Side-chain swaps in a minibinder for NHP2-like protein 1

The target is NHP2-like protein 1: MTEPEVNPKAYPLADAQLTKTLLDLVQQAANYKQLRKGANEATKTLNRGIAEFIVMAADAEPLEIILHLPLLCEDKNVPYVFVRSKQALGRACGVSRPVIACAVTIKEGSQLKPQIQSLQQSIERLLV

The starting binder is a helical design of 63 residues: DEDEDILEMGRELLRAFKRHGKKFGKEFAEQFRRFIERKAEVIKNEELREEFRKMIEEVMGEQ

Here is the predicted structure of the unmutated complex.
């Protein structure tokens, strides 16, 4: 059984365990209203300086519609990571449609802060 | 103003590309150029659209 091919430009790609942790946190962030869904919304959070980290889908088609996000993340020093499936990301976001990008946002006093910080560290290790 | 918002987004993206674009490689640069050029064509005001086009050429000019 070979793995499905992933566009090499979808870097860094979360492994299965990190993906599960990421999607669980995305779902919690949606429940706590700390989530902005969509590539345009993610761009806004980066420009406003309120993004904790960005999650993207490697199977976005065409992938070029979200490739500006890694570029902005590097410029704003925000962690970013790809998961394999826009369907899974959509489900984590709490919508019935695929989601190709989302942003977990800064919220003062958030109960999610320890998990966000842990994931930020995990993502940063991938980007080394 | 929608035209001005698009132009400002373009400035941010081109600045980020100038700083970080090399590490994403040649194919990324080609895809980014197509993306940013299409954003410029959405601008309705001809003077602002031409300003955006000039910024693209200045940052990504032909080699």
């Amino acid at each position: 059984m070979t793995e499905p091919e992933v566009n090499p430009k979808a870097y860094p790609l979360a492994d299965a365990q990190l993906t599960k942790t990421l999607l669980d946190l995305v779902q919690q962030a949606a429940n706590y209203k700390q989530l902005r869904k969509g590539a345009n919304e993610a761009t806004k959070t980066l420009n406003r300086g309120i993004a904790e980290f960005i999650v993207m889908a490697a199977d976005a088609e065409p992938l070029e519609i979200i490739l500006h996000l890694p570029l902005l993340c590097e410029d704003k020093n925000v962690p970013y990571v790809f998961v394999r499936s826009k369907q899974a990301l959509g489900r984590a976001c709490g919508v019935s449609r695929p989601v190709i990008a989302c942003a977990v946002t800064i919220k003062e006093g958030s109960q999610l802060k320890p998990q966000i910080q842990s994931l930020q560290q995990s993502i940063e290790r991938l980007l080394v | 103003d929608e035209d001005e918002d698009i132009l400002e987004m373009g400035r941010e993206l081109l600045r980020a590309f100038k700083r970080h674009g090399k590490k994403f490689g040649k194919e990324f640069a080609e895809q980014f150029r197509r993306f940013i050029e299409r954003k410029a064509e959405v601008i309705k005001n001809e003077e602002l659209r031409e300003e955006f086009r000039k910024m693209i050429e200045e940052v990504m000019g032909e080699q």

The site lies mainly along a helical stretch of the target from E64 to K76, where nonpolar L67, P70, L71 and L72 sit beside H68 and the charged E74, D75 and K76. The target's K9 is on a nearby loop. The binder faces this surface with helices 1 and 2.

Every structure and binding outcome here is computed, not measured. Each candidate carries one or more swaps and is compared with the reference, the best design so far.

We begin with R19→H in binder helix 1, where arginine forms a salt bridge with the target's D75. Predicted affinity turns out about the same. Histidine only grazes D75, which suggests that this bridge is dispensable here. The starting design remains the reference.

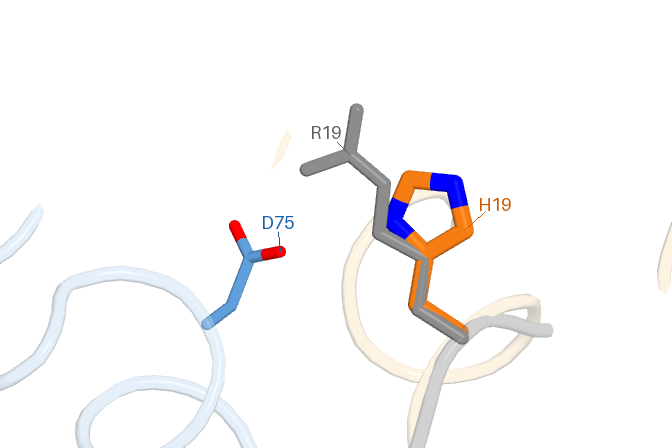
R19→H beside target D75, with the old side chain gray, the new one orange and the target's residues blue. Each close-up shows one of several predicted models, with close polar atoms joined by dashes; the text counts only contacts that most of the models share.

E12→D shortens a helix 1 glutamate that pairs with the target's K76 but lies near its like-charged D75. The modelled verdict is neutral, and the swap is not kept. Aspartate holds the K76 bridge and is no longer close to D75, so that repulsion probably costs little.

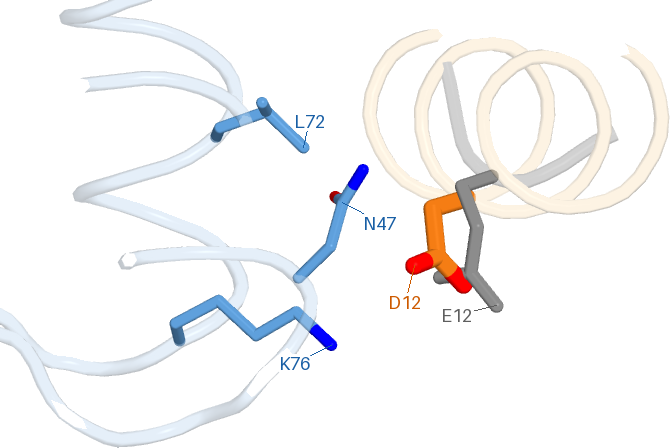
E12→D with target N47, L72 and K76.

In helix 2, F35→H replaces a phenylalanine resting against the target's H68. Binding drops, per the model, which can no longer place the binder with confidence. The smaller, more polar ring may be a poorer cover for H68. F35 stays.

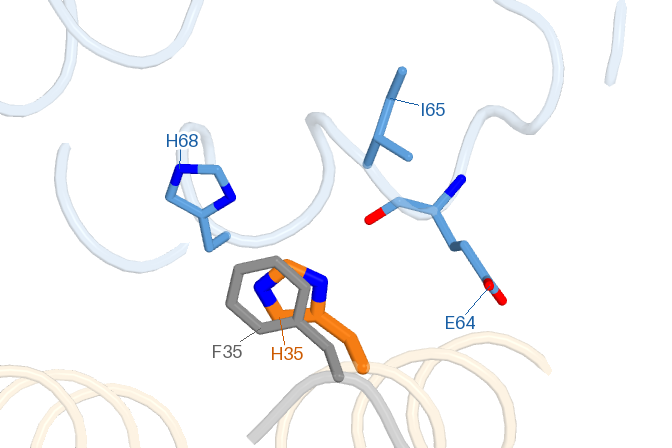
F35→H with target E64, I65 and H68.

H20→K changes a helix 1 histidine that lies against the target's E74 and D75 and hydrogen-bonds to D75. With this swap, the binder is predicted to bind far more tightly, making it the new reference. Lysine touches both acids but loses the hydrogen bond. A flexible, reliably positive side chain plausibly suits this acidic patch better than a mostly neutral histidine, although no new salt bridge appears.

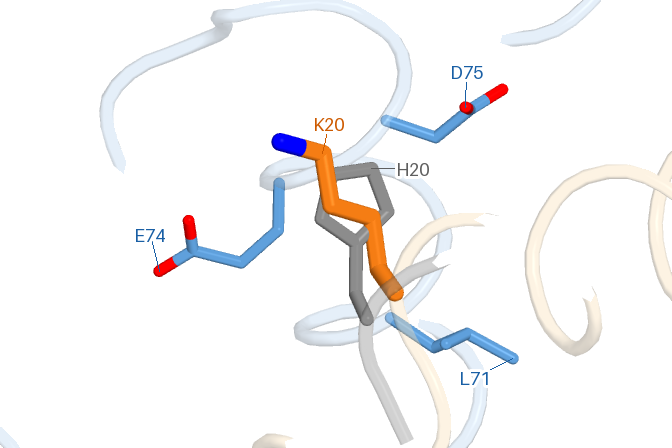
H20→K with target L71, E74 and D75.

Next comes M9→E + G61→A. The binder's M9, in helix 1, leans on the target's T43, while G61, in helix 3, has no lasting target contact. The pair produces tighter predicted binding, and both swaps join the reference. The new glutamate only brushes the target's K44 and N47, A61 stays out of the interface, and the binder's R15 loses a salt bridge to target D75. Attraction to K44 or a helix steadied by alanine could help, but neither swap can be credited alone.

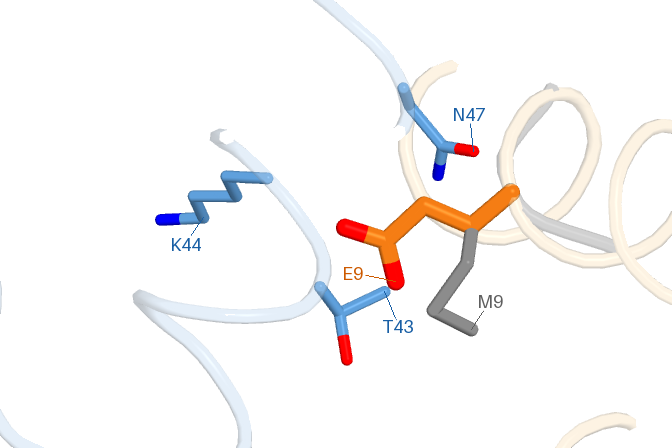
M9→E with target T43, K44 and N47.

K20→W puts tryptophan where the binder's lysine meets the target's E74 and D75. The swap appears highly detrimental to modelled binding and is discarded. No reliable bound arrangement emerges, perhaps because a bulky, uncharged ring matches the acidic patch poorly.

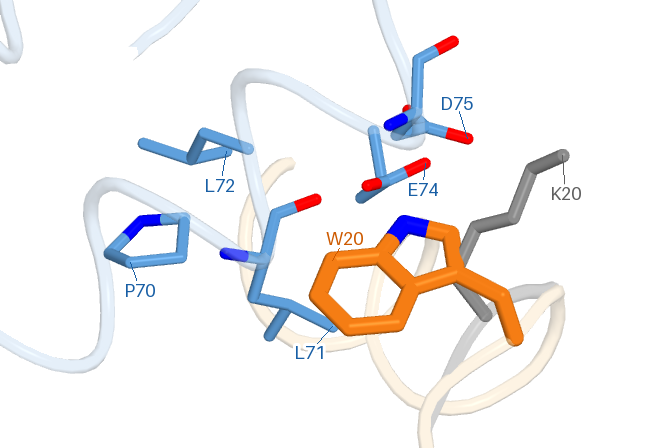
K20→W laid onto the earlier design's pose, with target P70, L71, L72, E74 and D75.

E9→M + F35→Y alters the binder glutamate that skims the target's K44 and N47, along with the phenylalanine on target H68. Computed affinity comes out lower, so the reference stands. Methionine regains its contact with target T43, and tyrosine keeps the H68 packing while adding a hydrogen bond. The added contacts do not explain the decline, and either swap could be responsible.

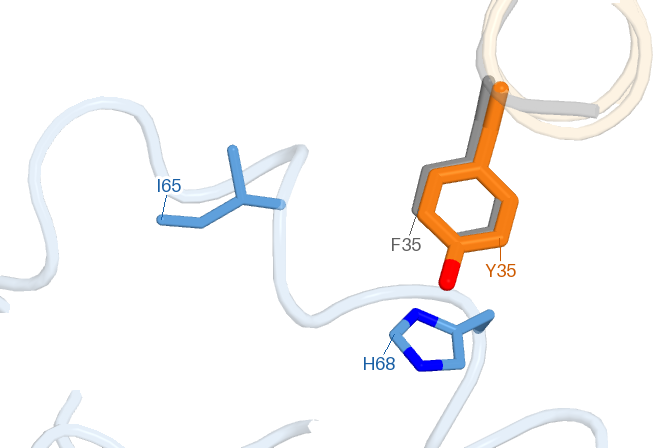
F35→Y with target I65 and H68.

F24→N replaces a helix 1 ring lying across the target's P70, L71 and E74. The predicted verdict is strongly unfavorable, and the binder's placement becomes uncertain. Small, polar asparagine probably cannot cover the nonpolar proline and leucine as phenylalanine does. F24 is retained.

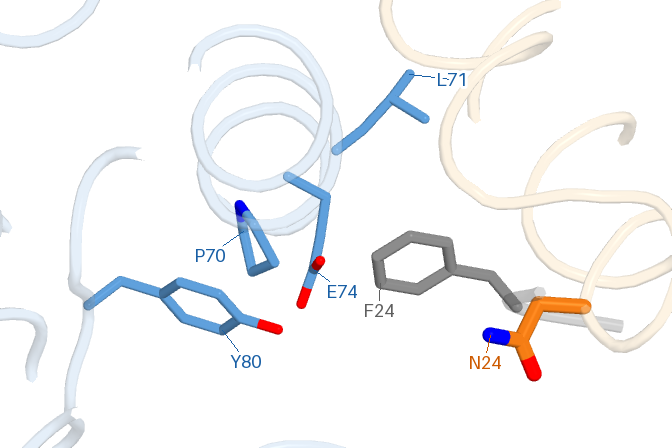
F24→N laid onto the earlier design's pose, with target P70, L71, E74 and Y80.

E12→Y changes a binder glutamate that now touches the target's N47 as well as bridging to its K76. Binding falls sharply, per the model, and E12 stays. Tyrosine still meets N47, but the salt bridge is gone. Since aspartate kept the bridge and was tolerated, negative charge seems to be what matters here.

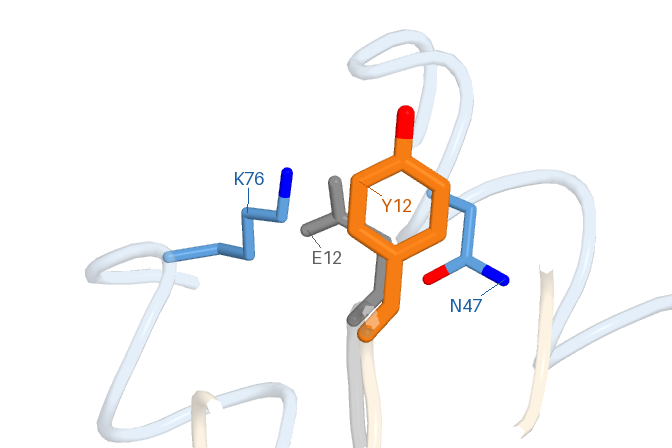
E12→Y with target N47 and K76.

L13→I rearranges a helix 1 side chain nestled against the target's H68 and L72. Once it is made, the binder is expected to bind more loosely, so leucine remains. Isoleucine touches the same residues, and the binder's E9 gains contact with target T43. The contacts give no clear cause, though isoleucine branches next to the backbone and generally suits helices less well.

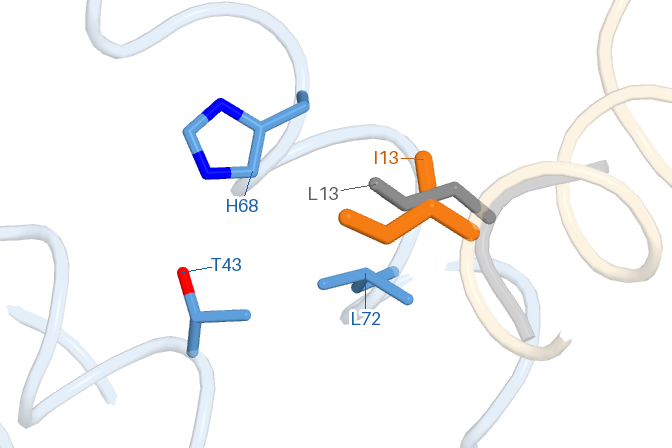
L13→I with target T43, H68 and L72.

In helix 2, Q31→D replaces a glutamine that rests on the target's E64 and hydrogen-bonds to it. The result is tighter predicted binding, and this candidate becomes the reference. Aspartate loses the hydrogen bond but forms a salt bridge with the target's K9, while the binder's F35 now also reaches target I65. These gains apparently outweigh having a negative charge against E64.

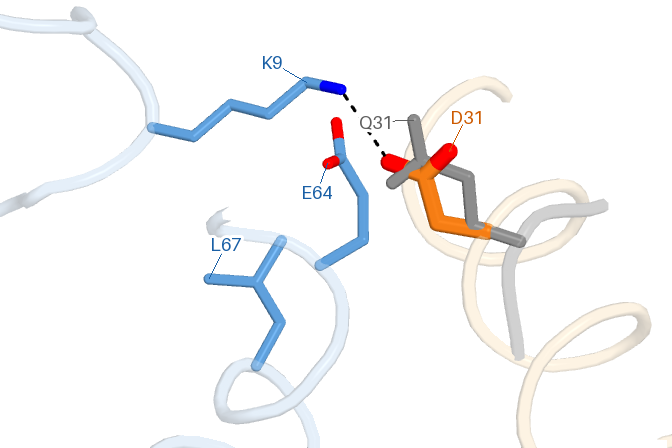
Q31→D with target K9, E64 and L67.

L13→I + E30→K revisits the binder leucine on the target's H68 and L72, and reverses a helix 2 charge that has no regular target partner. The pair appears detrimental to computed binding and is dropped. I13 keeps leucine's partners, K30 finds none, and binder E9 again meets target T43. However, binder E27 loses its packing and bridge with target K9, and F35 leaves target I65. L13→I was already unfavorable alone, so E30→K need not be to blame.

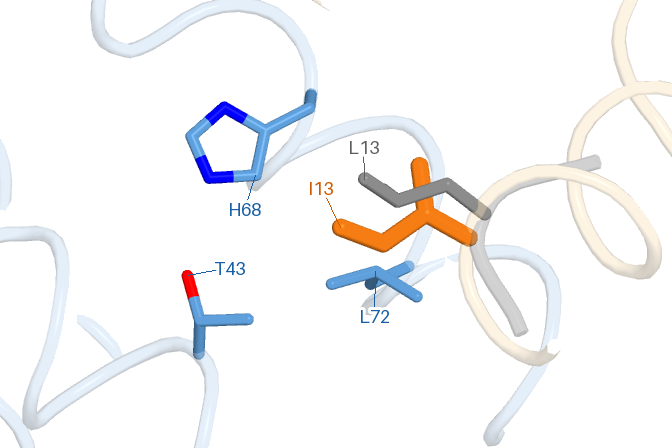
L13→I with target T43, H68 and L72.

A16→W + F35→I changes both contact helices: A16 sits against the target's L71 and D75, and F35 against its I65 and H68. Predicted affinity turns out far lower, with no dependable bound structure, and neither swap is kept. Tryptophan may overfill alanine's space, and isoleucine may lack the ring's reach, but the effects cannot be separated.

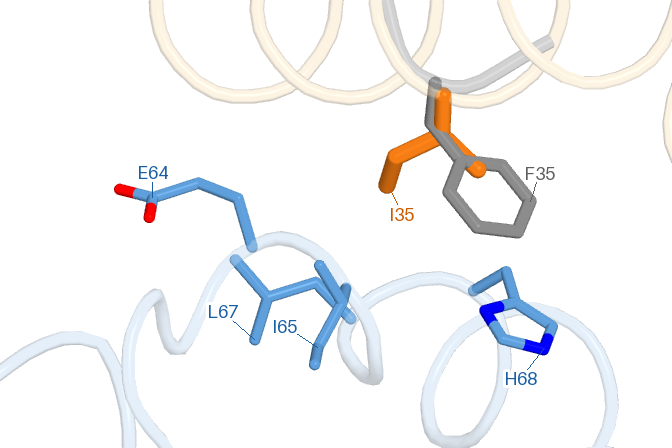
F35→I laid onto the earlier design's pose, with target E64, I65, L67 and H68.

F35→Y + L48→E changes that same ring on the target's I65 and H68, plus a helix 3 leucine outside the interface. The modelled verdict is neutral, leaving the reference unchanged. Tyrosine lies against H68 and hydrogen-bonds to it but loses I65, while binder E48 makes no steady contact. Tyrosine may be a roughly even trade, unless L48→E masks its effect.

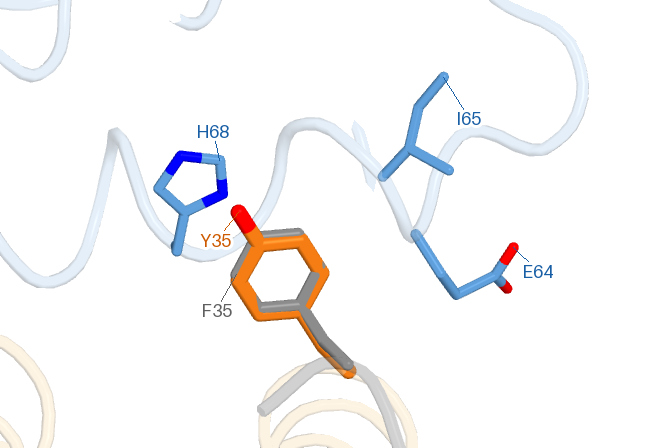
F35→Y with target E64, I65 and H68.

F32→I replaces a helix 2 phenylalanine that presses on the target's L71. Binding declines in the prediction, so F32 stays. Isoleucine touches target H68 and L71, and the binder's L13 and D31 gain contacts with target L71 and L67, respectively. These additions do not account for the loss; perhaps the larger ring fills the space better.

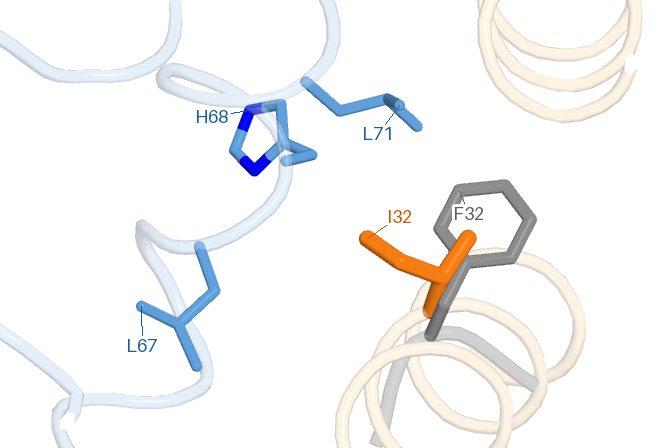
F32→I with target L67, H68 and L71.

G21→S + F24→W enlarges two helix 1 residues: a glycine just within reach of the target's L71, and the phenylalanine over its P70, L71 and E74. With both in place, the binder is predicted to bind much more loosely, and the pair is set aside. Each new residue keeps the old one's partners, so the contacts reveal neither the cause nor the swap responsible.

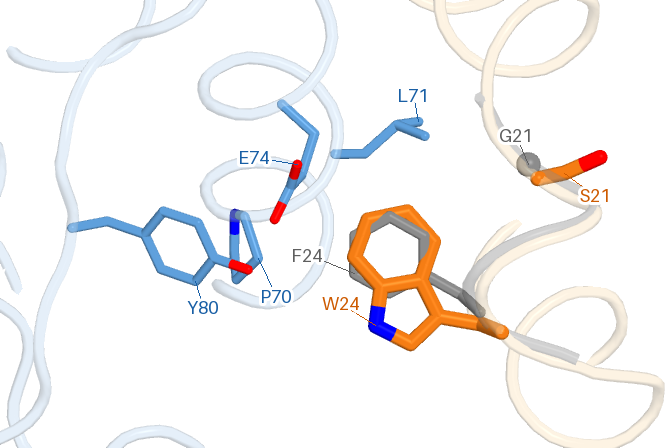
G21→S + F24→W with target P70, L71, E74 and Y80.

A29→P changes a helix 2 alanine with no persistent target contact. It produces far weaker predicted binding and no trustworthy placement, so A29 remains. Proline lacks the backbone NH needed for helical hydrogen bonding, and probably distorts the helix that presents the binder's F28, F32 and F35.

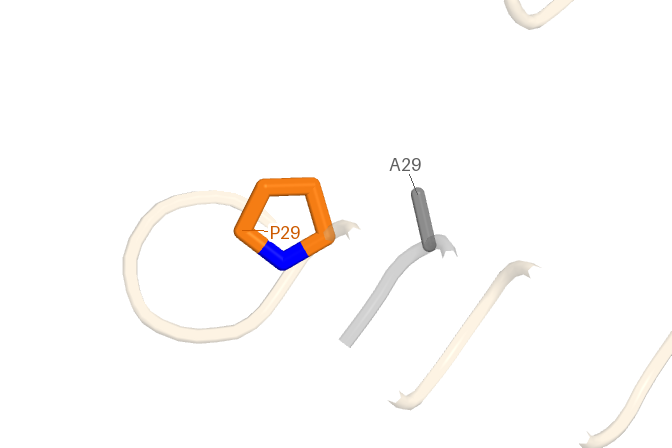
A29→P, with no target residue close enough to be drawn.

Next door, F28→L replaces the binder ring that covers the target's L67 and L71. This appears very damaging to modelled binding and is not kept. Leucine scarcely reaches L67 and loses L71, suggesting that the position needs phenylalanine's size and shape as well as its nonpolar character.

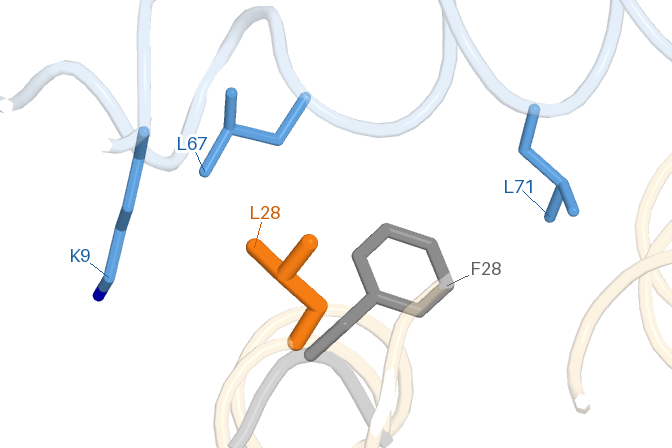
F28→L with target K9, L67 and L71.

F24→W now comes alone, at the binder phenylalanine spanning the target's P70, L71 and E74. Computed affinity turns out far lower, and the reference holds. Tryptophan touches the same residues, so a poor fit of the larger ring is only a guess. The swap is, however, enough to cause a large predicted loss without G21→S.

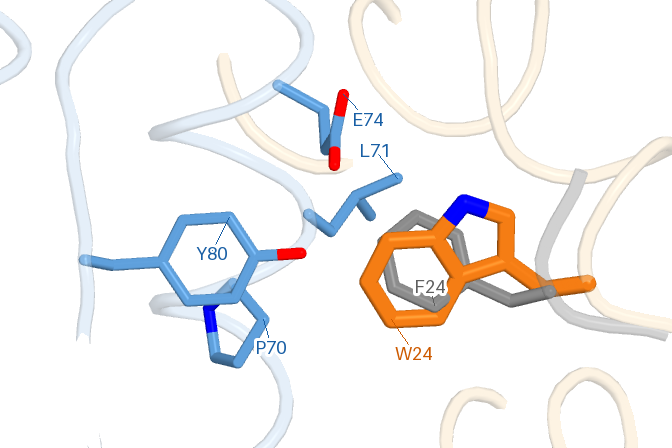
F24→W with target P70, L71, E74 and Y80.

The best design overall carries M9→E + H20→K + Q31→D + G61→A. Its interface is confidently modelled, and it is predicted to bind far better than the start.

Its sequence is: DEDEDILEEGRELLRAFKRKGKKFGKEFAEDFRRFIERKAEVIKNEELREEFRKMIEEVMAEQ

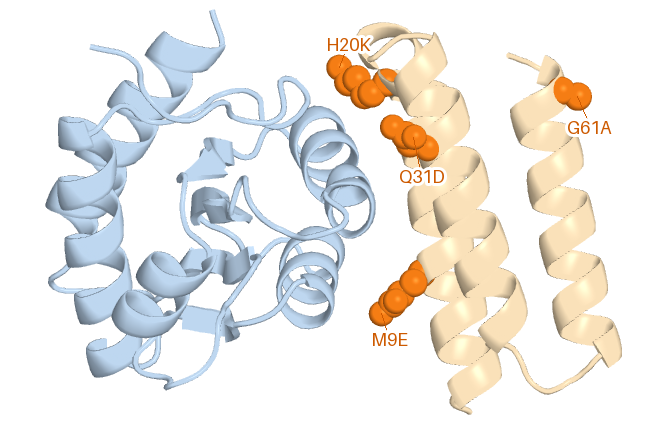
The final complex, with the target pale blue, the binder pale orange and side chains that differ from the start as orange spheres.

Against this target, the predictions favor a closely fitted nonpolar center. The binder's L13, A16, F17, F24, F28, F32 and F35 cover the target's surface around H68 and L71. Phenylalanine beats every alternative tried at binder positions 24, 28 and 32, and leucine beats isoleucine at 13. Position 35 favors phenylalanine, with tyrosine a possible substitute. F17 is untested, and the case for keeping position 16 small rests on a paired swap.

Around that center, the predictions favor complementary charges: lysine at binder position 20 beside the target's E74 and D75, an acid at 12 for the target's K76, and aspartate at 31, joining binder E27 at the target's K9. They argue against tryptophan at 20 or 24, polar replacements such as asparagine at 24 or histidine at 35, and proline within helix 2. They also give no reason to chase extra contacts for their own sake, since several candidates gain contacts and still lose predicted affinity.